Mutations in an antibody Fv designed against a MoaD/ThiS family protein

The target is a MoaD/ThiS family protein from a Chloroflexota bacterium.

Target sequence: MITVLIPQPLRTLTNGESVLTAEGHNIRAVIRDLAPRYPELTDRLVDGSKIGRGISLAINGDVVSTGLITRVPEGAEIAIVPQISGGSRDYRPAVSTAIEAVKPCR

Starting Fv, with heavy chain (HC) and light chain (LC) each numbered sequentially: VH: QVQLVQSGAEVKKPGASVKVSCKAFGYDSNLRLLHWVRQAPGQGLEWVGWILTNVDVTRYAQKFQGRVTMTRDTSISTAYMELSRLRSDDTAVYYCARRSKDAPGALDSWGQGTMVTVSS VL: DIQMTQSPSSVSASVGDRVTIACQASQYIKDYLNWYQQRPGKAPQLLIYKASNLHSGVPSRFSGSGSGTDFTLTINSLQPEDFATYYCQQSHYPDWTFGGGTKLEIK

Backbone model:
């Protein structure tokens, strides 16, 4: 069971849901599991073989740098983070734990 | 701005198959999430299904399960809808359609439609 | 499947009239309801998305309202180009459904 946290700007693509559940052993698999239920969200998350422009993903607080093949551990929490125009480090989405969880201690 | 151009009209016999194409042109020519909608003569709009072309995932309306297949060739910005085991009540105009960025969950770009006539 | 019921199925009206078209969903769909206009021989065109948002380029005489299961499309001061068929459509569930349509005719 994978938990996927949806930031406010993307909730129009999830019928207002802020938290989704999914299955998958890597990012591509999680996205493909979401696609039948949330096709508009997944259309935003993927651009060909890459993560969609203007967003980032974090797995248990660690920002994804290896794209769609990045492994997802069982029970992980995936945060979707829109890229912040103007470089604000004070970005506080509804999923503020994702920002705190990107500390490198994991 | 996207322009969706569909293949020409088809006449088929019951039991045959038809494959309709939809090609995207213009500024935003990616297929993205593409819907197929049909309309029998004098009747309303009926959703057939969609294909999410980036990850090749499909969803079909229950009445079409097992008879419809949606595919794509992203190298030529073209999607296809194939309907098999045709019967006379499949006679309809078949549209492809997708959304723009500012109307999530809605279809603001439509192809011109493809008339498929099924007659014995 | 969720059913979308439109009423009336047809209406006759004159230029300048105010017309209201109803759409009812068989289940809760929040505000994920769209309206389309279709002129004879043409593809449908989006009028309103998410119950009340006017699509770009649509005249302000069109308006939409409602949430949950009951929705309306209102056309104020009917114009000659407004004589067409109107469809509602829900996008709350991944299996989309359209209403049966309302044909608006010149009286």
């Amino acid at each position: 069971m994978i938990t996927v946290l949806i930031p406010q700007p993307l909730r129009t693509l999830t019928n207002g849901e802020s938290v989704l559940t999914a299955e998958g052993h890597n990012i591509r698999a999680v996205i493909r599991d979401l696609a039948p239920r949330y096709p508009e969200l997944t259309d935003r998350l993927v651009d060909g073989s890459k993560i969609g422009r203007g967003i980032s993903l974090a797995i248990n607080g660690d920002v994804v740098s290896t794209g769609l093949i990045t492994r997802v551990p069982e029970g992980a929490e995936i945060a979707i983070v829109p890229q912040i125009s103007g470089g604000s480090r004070d970005y506080r989405p509804a999923v503020s734990t994702a920002i705190e969880a990107v500390k490198p201690c994991r | 701005q996207v322009q969706l151009v569909q293949s020409g009209a088809e006449v088929k016999k019951p039991g045959a198959s038809v494959k309709v194409s939809c090609k995207a042109f213009g500024y935003d020519s990616n297929l993205r999430l593409l819907h197929w909608v049909r309309q029998a003569p004098g009747q309303g709009l009926e959703w057939v299904g969609w294909i999410l072309t980036n990850v090749d995932v499909t969803r079909y309306a229950q009445k079409f399960q097992g008879r419809v297949t949606m595919t794509r060739d992203t190298s030529i910005s073209t999607a296809y809808m194939e309907l098999s085991r045709l019967r006379s009540d499949d006679t309809a105009v078949y549209y492809c359609a997708r959304r723009s960025k500012d109307a999530p969950g809605a279809l603001d770009s439509w192809g011109q439609g493809t008339m498929v006539t099924v007659s014995s | 499947d969720i059913q979308m019921t439109q009423s009336p199925s047809s209406v006759s009206a004159s230029v300048g009239d105010r017309v209201t078209i109803a759409c009812q969903a068989s289940q809760y769909i929040k505000d994920y309801l769209n309206w389309y206009q279709q002129r004879p021989g043409k593809a449908p065109q989006l009028l309103i998305y998410k119950a009340s948002n006017l699509h770009s380029g649509v005249p302000s005489r069109f308006s939409g309202s409602g949430s949950g299961t009951d929705f309306t499309l209102t056309i104020n001061s009917l114009q000659p180009e407004d004589f067409a068929t109107y469809y509602c459509q829900q996008s709350h569930y991944p299996d989309w459904t359209f209403g049966g349509g309302t044909k608006l005719e010149i009286k």

All structures and binding effects described here are computed predictions, and none has been measured.

The first variant carries LC S91M, in CDR-L3, and is predicted to bind more weakly than the starting Fv, which remains the working design. LC Ser91 only grazes target Asn15, so there is little direct contact to lose. The methionine variant cannot be placed reliably on the target, and one possibility is that the longer side chain disturbs its own loop.

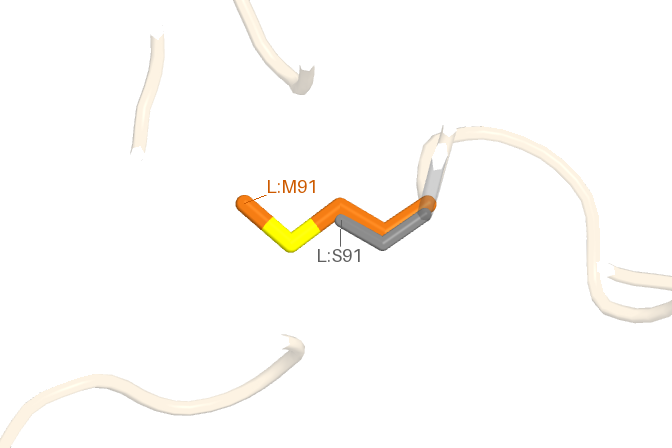
LC S91M overlaid on the earlier pose, with the old side chain gray and the new one orange; target residues, blue in close-ups, are too distant to appear here. Each close-up shows one of several predicted models, with close polar atoms joined by dashes; the text goes by what most predictions agree on, which may be fewer bonds.

HC N54I, in CDR-H2, is expected to reduce affinity and is not kept. HC Asn54 hydrogen bonds to target Asp43 and to the backbone of target Val46. An isoleucine side chain cannot form hydrogen bonds, which may account for the result, although the variant's own contacts are uncertain.

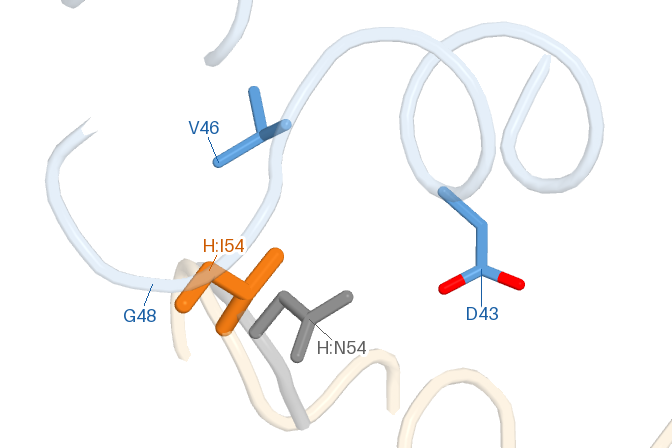
HC N54I with target Asp43, Val46 and Gly48.

With HC R59Q, also in CDR-H2, predicted affinity decreases, so arginine stays. HC Arg59 donates a hydrogen bond to the backbone of target Pro36. Glutamine is also a donor, but it is shorter and may not reach. No dependable model of the complex is available to check this.

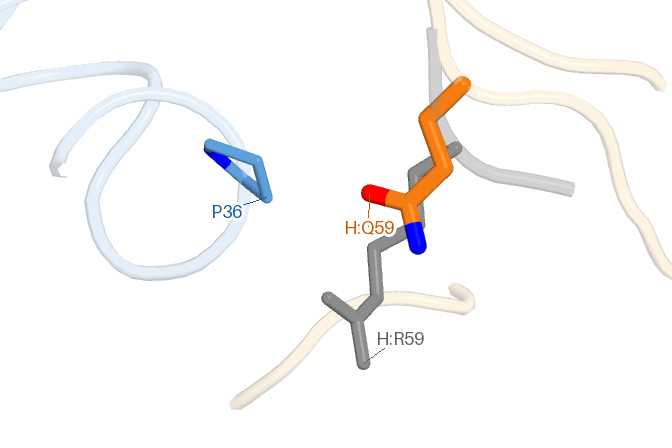
HC R59Q with target Pro36.

HC R59M, at the same position, ranks worse than the working design and is dropped. Methionine is long and flexible but cannot donate a hydrogen bond to target Pro36, and its binding mode is unresolved. Together with the glutamine variant, this suggests that the site needs both reach and a polar, perhaps charged, tip.

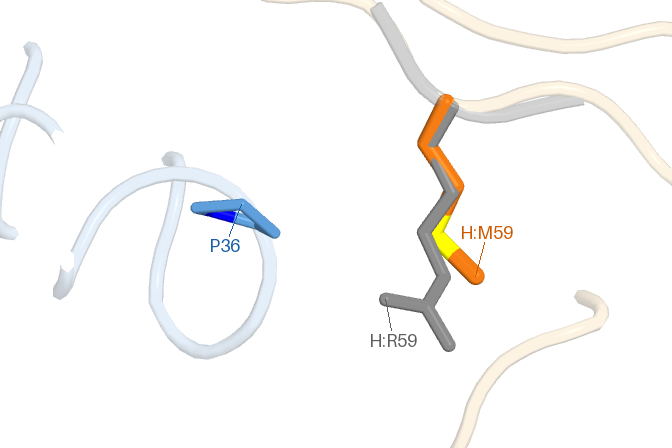
HC R59M overlaid on the earlier pose, beside target Pro36.

In CDR-H1, HC L33I has a negative predicted effect, and leucine is retained. HC Leu33 rests against target Pro39 and Glu40. Isoleucine is the same size but branches closer to the backbone, so shape probably matters here as well as hydrophobicity. The variant yields no trustworthy bound structure.

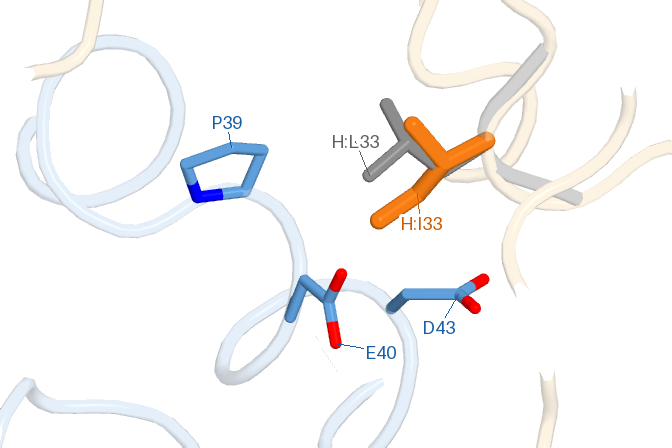
HC L33I overlaid on the earlier pose, with target Pro39, Glu40 and Asp43.

The CDR-H3 variant HC G105N is predicted to bind more weakly and is set aside. HC Gly105 hydrogen bonds through its backbone to target Glu40. Glycine permits close approach and unusual backbone angles, and a side chain could interfere with either, though where the asparagine ends up is unclear.

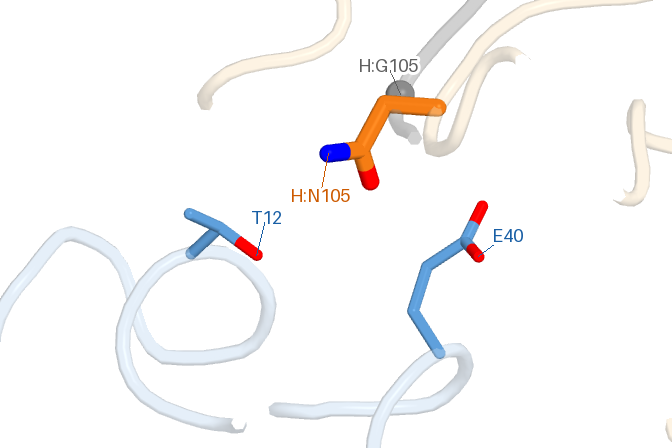
HC G105N with target Thr12 and Glu40.

HC V55L, in CDR-H2, is expected to enhance affinity, and this variant becomes the working design. Like valine, HC Leu55 makes a backbone hydrogen bond to target Arg32 and lies against target Val46. Elsewhere, HC Leu52 loses contact with target Pro39, as does LC Pro94 with target Arg37. These changes do not explain the gain, although the longer side chain may fill the space near target Val46 better.

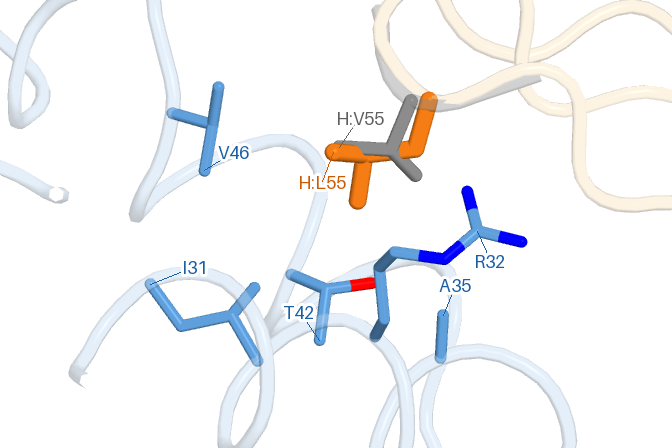
HC V55L with target Ile31, Arg32, Ala35, Thr42 and Val46.

LC P94V, in CDR-L3, leaves predicted affinity about the same and is not adopted. LC Pro94 now has no persistent partner, whereas valine touches target Arg37 and Pro39. However, the hydrogen bond from HC Arg59 to target Pro36 disappears, so the gain and the loss may cancel.

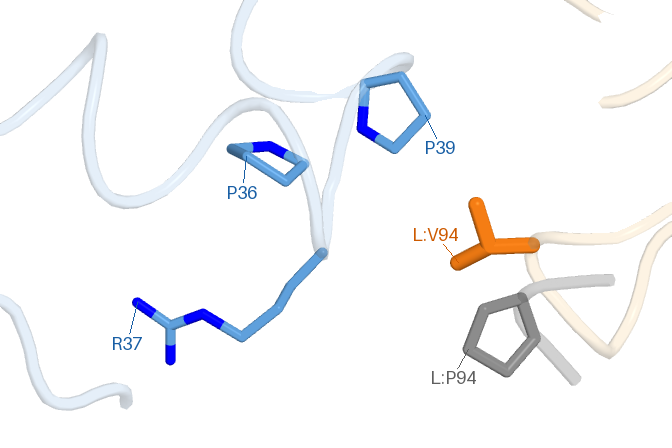
LC P94V with target Pro36, Arg37 and Pro39.

With HC R99Y, in CDR-H3, predicted affinity decreases sharply, and the working design stands. Here HC Arg99 lies against target Glu40 and forms a salt bridge with target Asp43. Tyrosine removes a positive charge facing these acidic residues, and in this background nothing appears to compensate. The variant's position on the target is poorly defined.

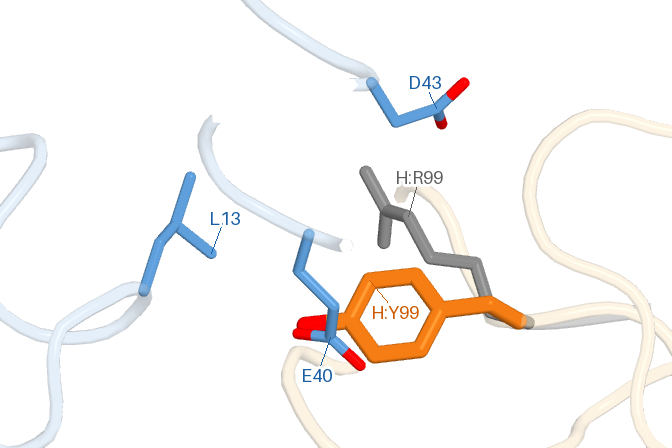
HC R99Y overlaid on the earlier pose, with target Leu13, Glu40 and Asp43.

A variant combining HC R32Y in CDR-H1 with HC N54H in CDR-H2 ranks about level with the working design, and neither mutation is carried forward. HC Tyr32 still touches target Asp43 but gives up arginine's salt bridge and its hydrogen bond to that residue's backbone. HC Asn54 only skims the target in the working design, whereas histidine sits against target Val46, Asp47 and Gly48 and hydrogen bonds to the Gly48 backbone. The backbones of HC Leu33 and HC Lys101 gain hydrogen bonds to target Asp43 and Arg44, respectively, while HC Arg99 nears the like charge of target Arg44. The effects may offset one another, but the share of each mutation is unknown.

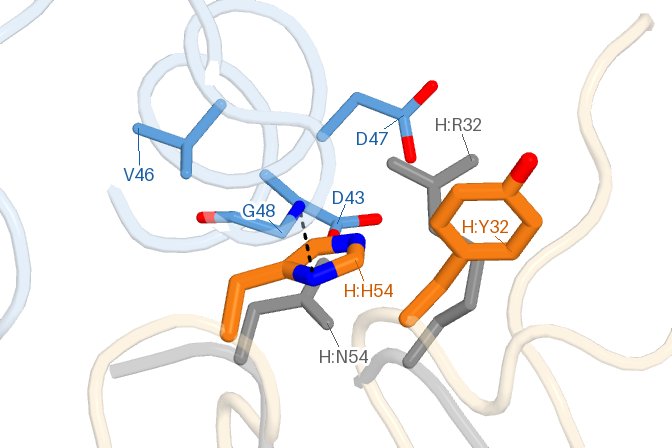
HC R32Y and HC N54H with target Asp43, Val46, Asp47 and Gly48.

HC G105Q, in CDR-H3, is expected to reduce affinity, so glycine stays. The HC Gly105 backbone still hydrogen bonds to target Glu40 in the working design, while the glutamine's contacts cannot be assigned with confidence. Two amides of different lengths have now fared alike, suggesting little tolerance for a side chain here.

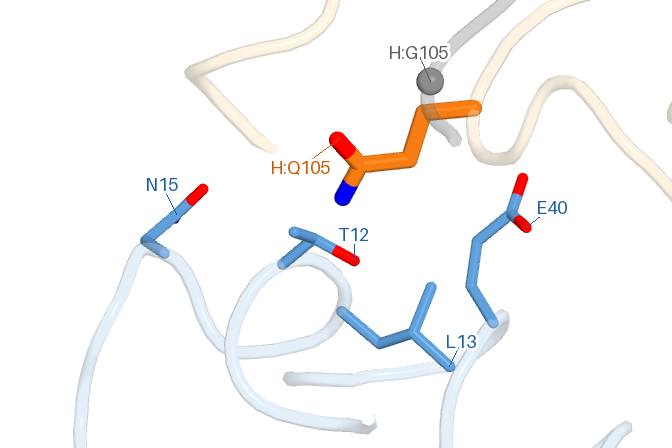
HC G105Q with target Thr12, Leu13, Asn15 and Glu40.

For HC L33R, in CDR-H1, the predicted effect is strongly negative, and the mutation is discarded. Arginine might seem a good partner for target Glu40, but the leucine it replaces also covers the nonpolar ring of target Pro39. No reliable complex emerges; as with isoleucine, the likely problem is fit, here perhaps compounded by burying a charge.

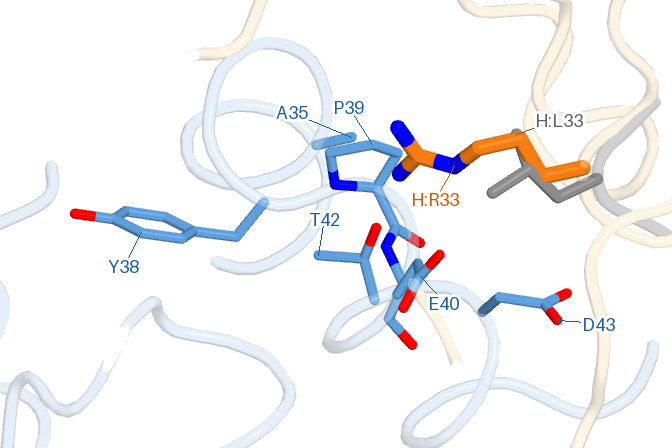
HC L33R overlaid on the earlier pose, with target residues including Pro39, Glu40 and Asp43.

The CDR-H2 variant HC L52N is predicted to bind far more tightly and becomes the working design. HC Leu52 presses against target Asp43, while asparagine only brushes target Thr42 and Asp43. The gains lie nearby: the HC Leu33 backbone hydrogen bonds to target Asp43, and HC Asn54 makes a backbone hydrogen bond to target Arg28 and settles against target Gly48. HC Arg32 loses its close packing with target Asp43. A plausible reading is that replacing a hydrophobic group beside a carboxylate frees that carboxylate to find polar partners and lets the neighboring loops seat better.

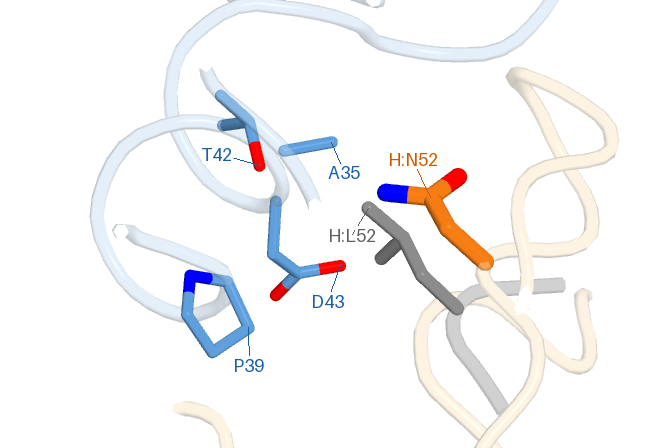
HC L52N with target Ala35, Pro39, Thr42 and Asp43.

HC V57L, in the same loop, ranks far worse and is not kept. HC Val57 nestles against target Arg32, Ala35 and Pro36 on a helix. The larger leucine may overfill an already snug site, though the variant's structure is too uncertain to confirm this.

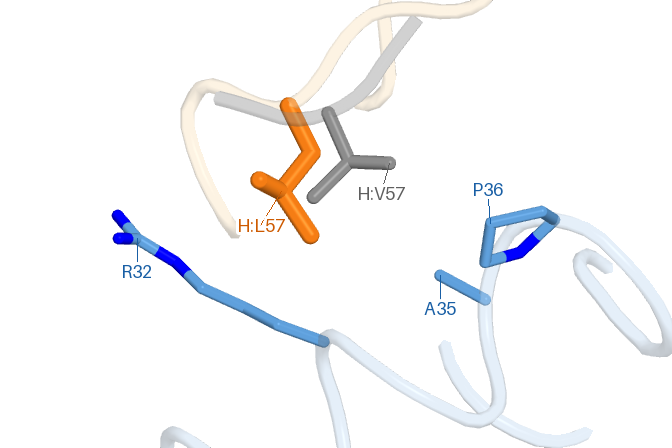
HC V57L with target Arg32, Ala35 and Pro36.

HC R99Y, now made alongside HC Asn52, is expected to enhance affinity and joins the working design. HC Arg99 contacts and forms salt bridges with both target Glu40 and Asp43, whereas tyrosine lies against Glu40 and hydrogen bonds to it. HC Arg72, in the framework, no longer sits near the like charge of target Arg28, but HC Leu55 loses contact with that residue and HC Pro104 with target Leu13. These contacts do not clearly explain the gain. The two backgrounds in which tyrosine was tried differ only at HC position 52, so the value of a mutation can depend on a residue in another loop.

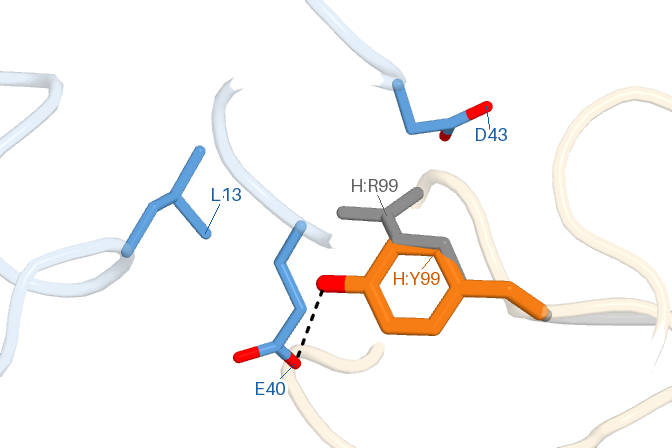
HC R99Y, with the earlier Fv overlaid on the new pose, beside target Leu13, Glu40 and Asp43.

With HC Y99P in CDR-H3 and LC Y32N in CDR-L1 together, predicted affinity increases, and both pass into the working design. HC Pro99 gives up tyrosine's contacts with target Glu40 and only grazes target Asp43. LC Tyr32 lies against target Thr12 and Asn15 and hydrogen bonds to the Thr12 backbone; asparagine instead hydrogen bonds to target Asn15. Elsewhere, HC Asn54 gains a hydrogen bond to the target Gly48 backbone, HC Pro104 regains target Leu13, and HC Arg72 again nears target Arg28. Hydrogen bonds are lost from the HC Gly105 backbone to target Glu40, from LC Lys50 to target Thr12, and from the LC His92 side chain to target Asn15. The smaller residues may let the Fv settle more favorably, but neither mutation can be credited alone.

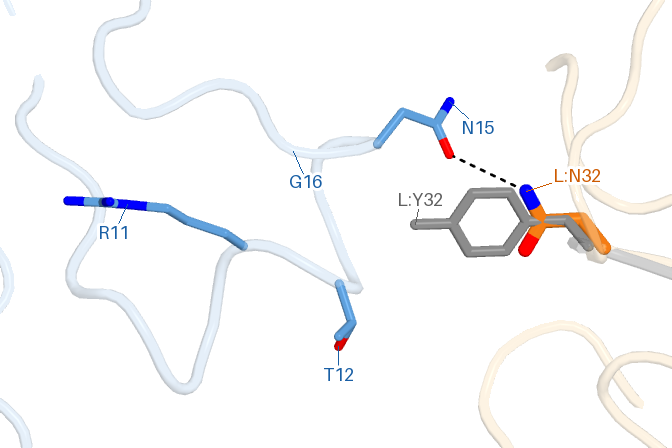
LC Y32N with target Arg11, Thr12, Asn15 and Gly16.

The CDR-H2 variant HC R59P is predicted to bind much more weakly and is dropped. Proline cannot replace arginine's hydrogen bond to the target Pro36 backbone, and its ring may also distort the local HC backbone. How this variant would sit on the target is unclear.

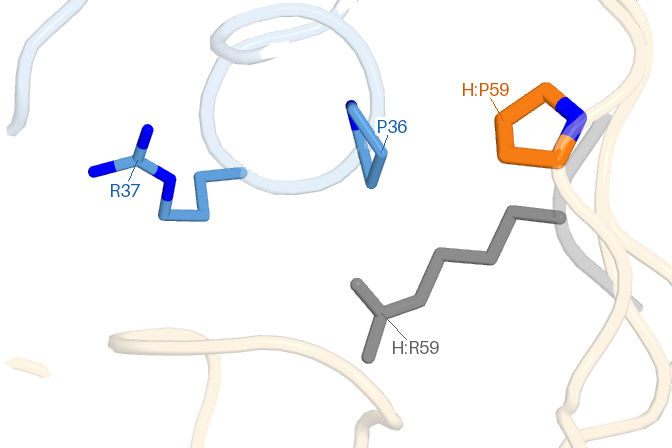
HC R59P with target Pro36 and Arg37.

The best design overall carries HC L52N, HC V55L, HC R99P and LC Y32N. It is predicted to bind far more tightly than the starting Fv, and its interface is modelled with confidence.

Final Fv: VH: QVQLVQSGAEVKKPGASVKVSCKAFGYDSNLRLLHWVRQAPGQGLEWVGWINTNLDVTRYAQKFQGRVTMTRDTSISTAYMELSRLRSDDTAVYYCARPSKDAPGALDSWGQGTMVTVSS VL: DIQMTQSPSSVSASVGDRVTIACQASQYIKDNLNWYQQRPGKAPQLLIYKASNLHSGVPSRFSGSGSGTDFTLTINSLQPEDFATYYCQQSHYPDWTFGGGTKLEIK

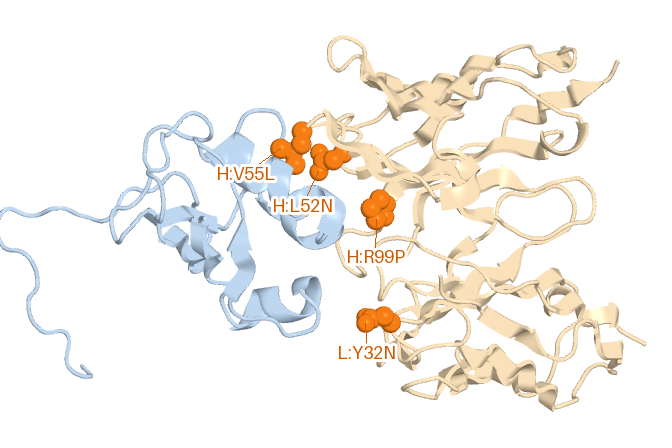
The final complex, with the target pale blue, the Fv pale orange and the side chains that differ from the start as orange spheres.

The predictions favor an interface carried mainly by CDR-H1 and CDR-H2. At its center, nonpolar HC Leu33, Trp50, Leu55 and Val57 cover the target surface around Ile31, Arg32, Ala35, Pro36, Pro39 and Val46. Shape appears to matter: leucine is preferred at HC positions 33 and 55, but valine at 57. Around this center, polar side chains meet polar partners. HC Arg32 pairs with target Asp43, HC Arg59 reaches the target Pro36 backbone, HC Asn30 and Asn54 engage target Asp47 and Gly48, and LC Asn32 and His92 meet target Asn15.

The predictions also favor small, polar asparagine over leucine at HC position 52, a side chain able to hydrogen bond at HC position 54, and glycine at HC position 105. HC position 99 depends on context: arginine beats tyrosine with HC Leu52 present, but its charge is dispensable with HC Asn52. They argue against replacing HC Arg59, changing the branching or charge of HC Leu33, and adding bulk at HC Val57, HC Gly105 or LC Ser91.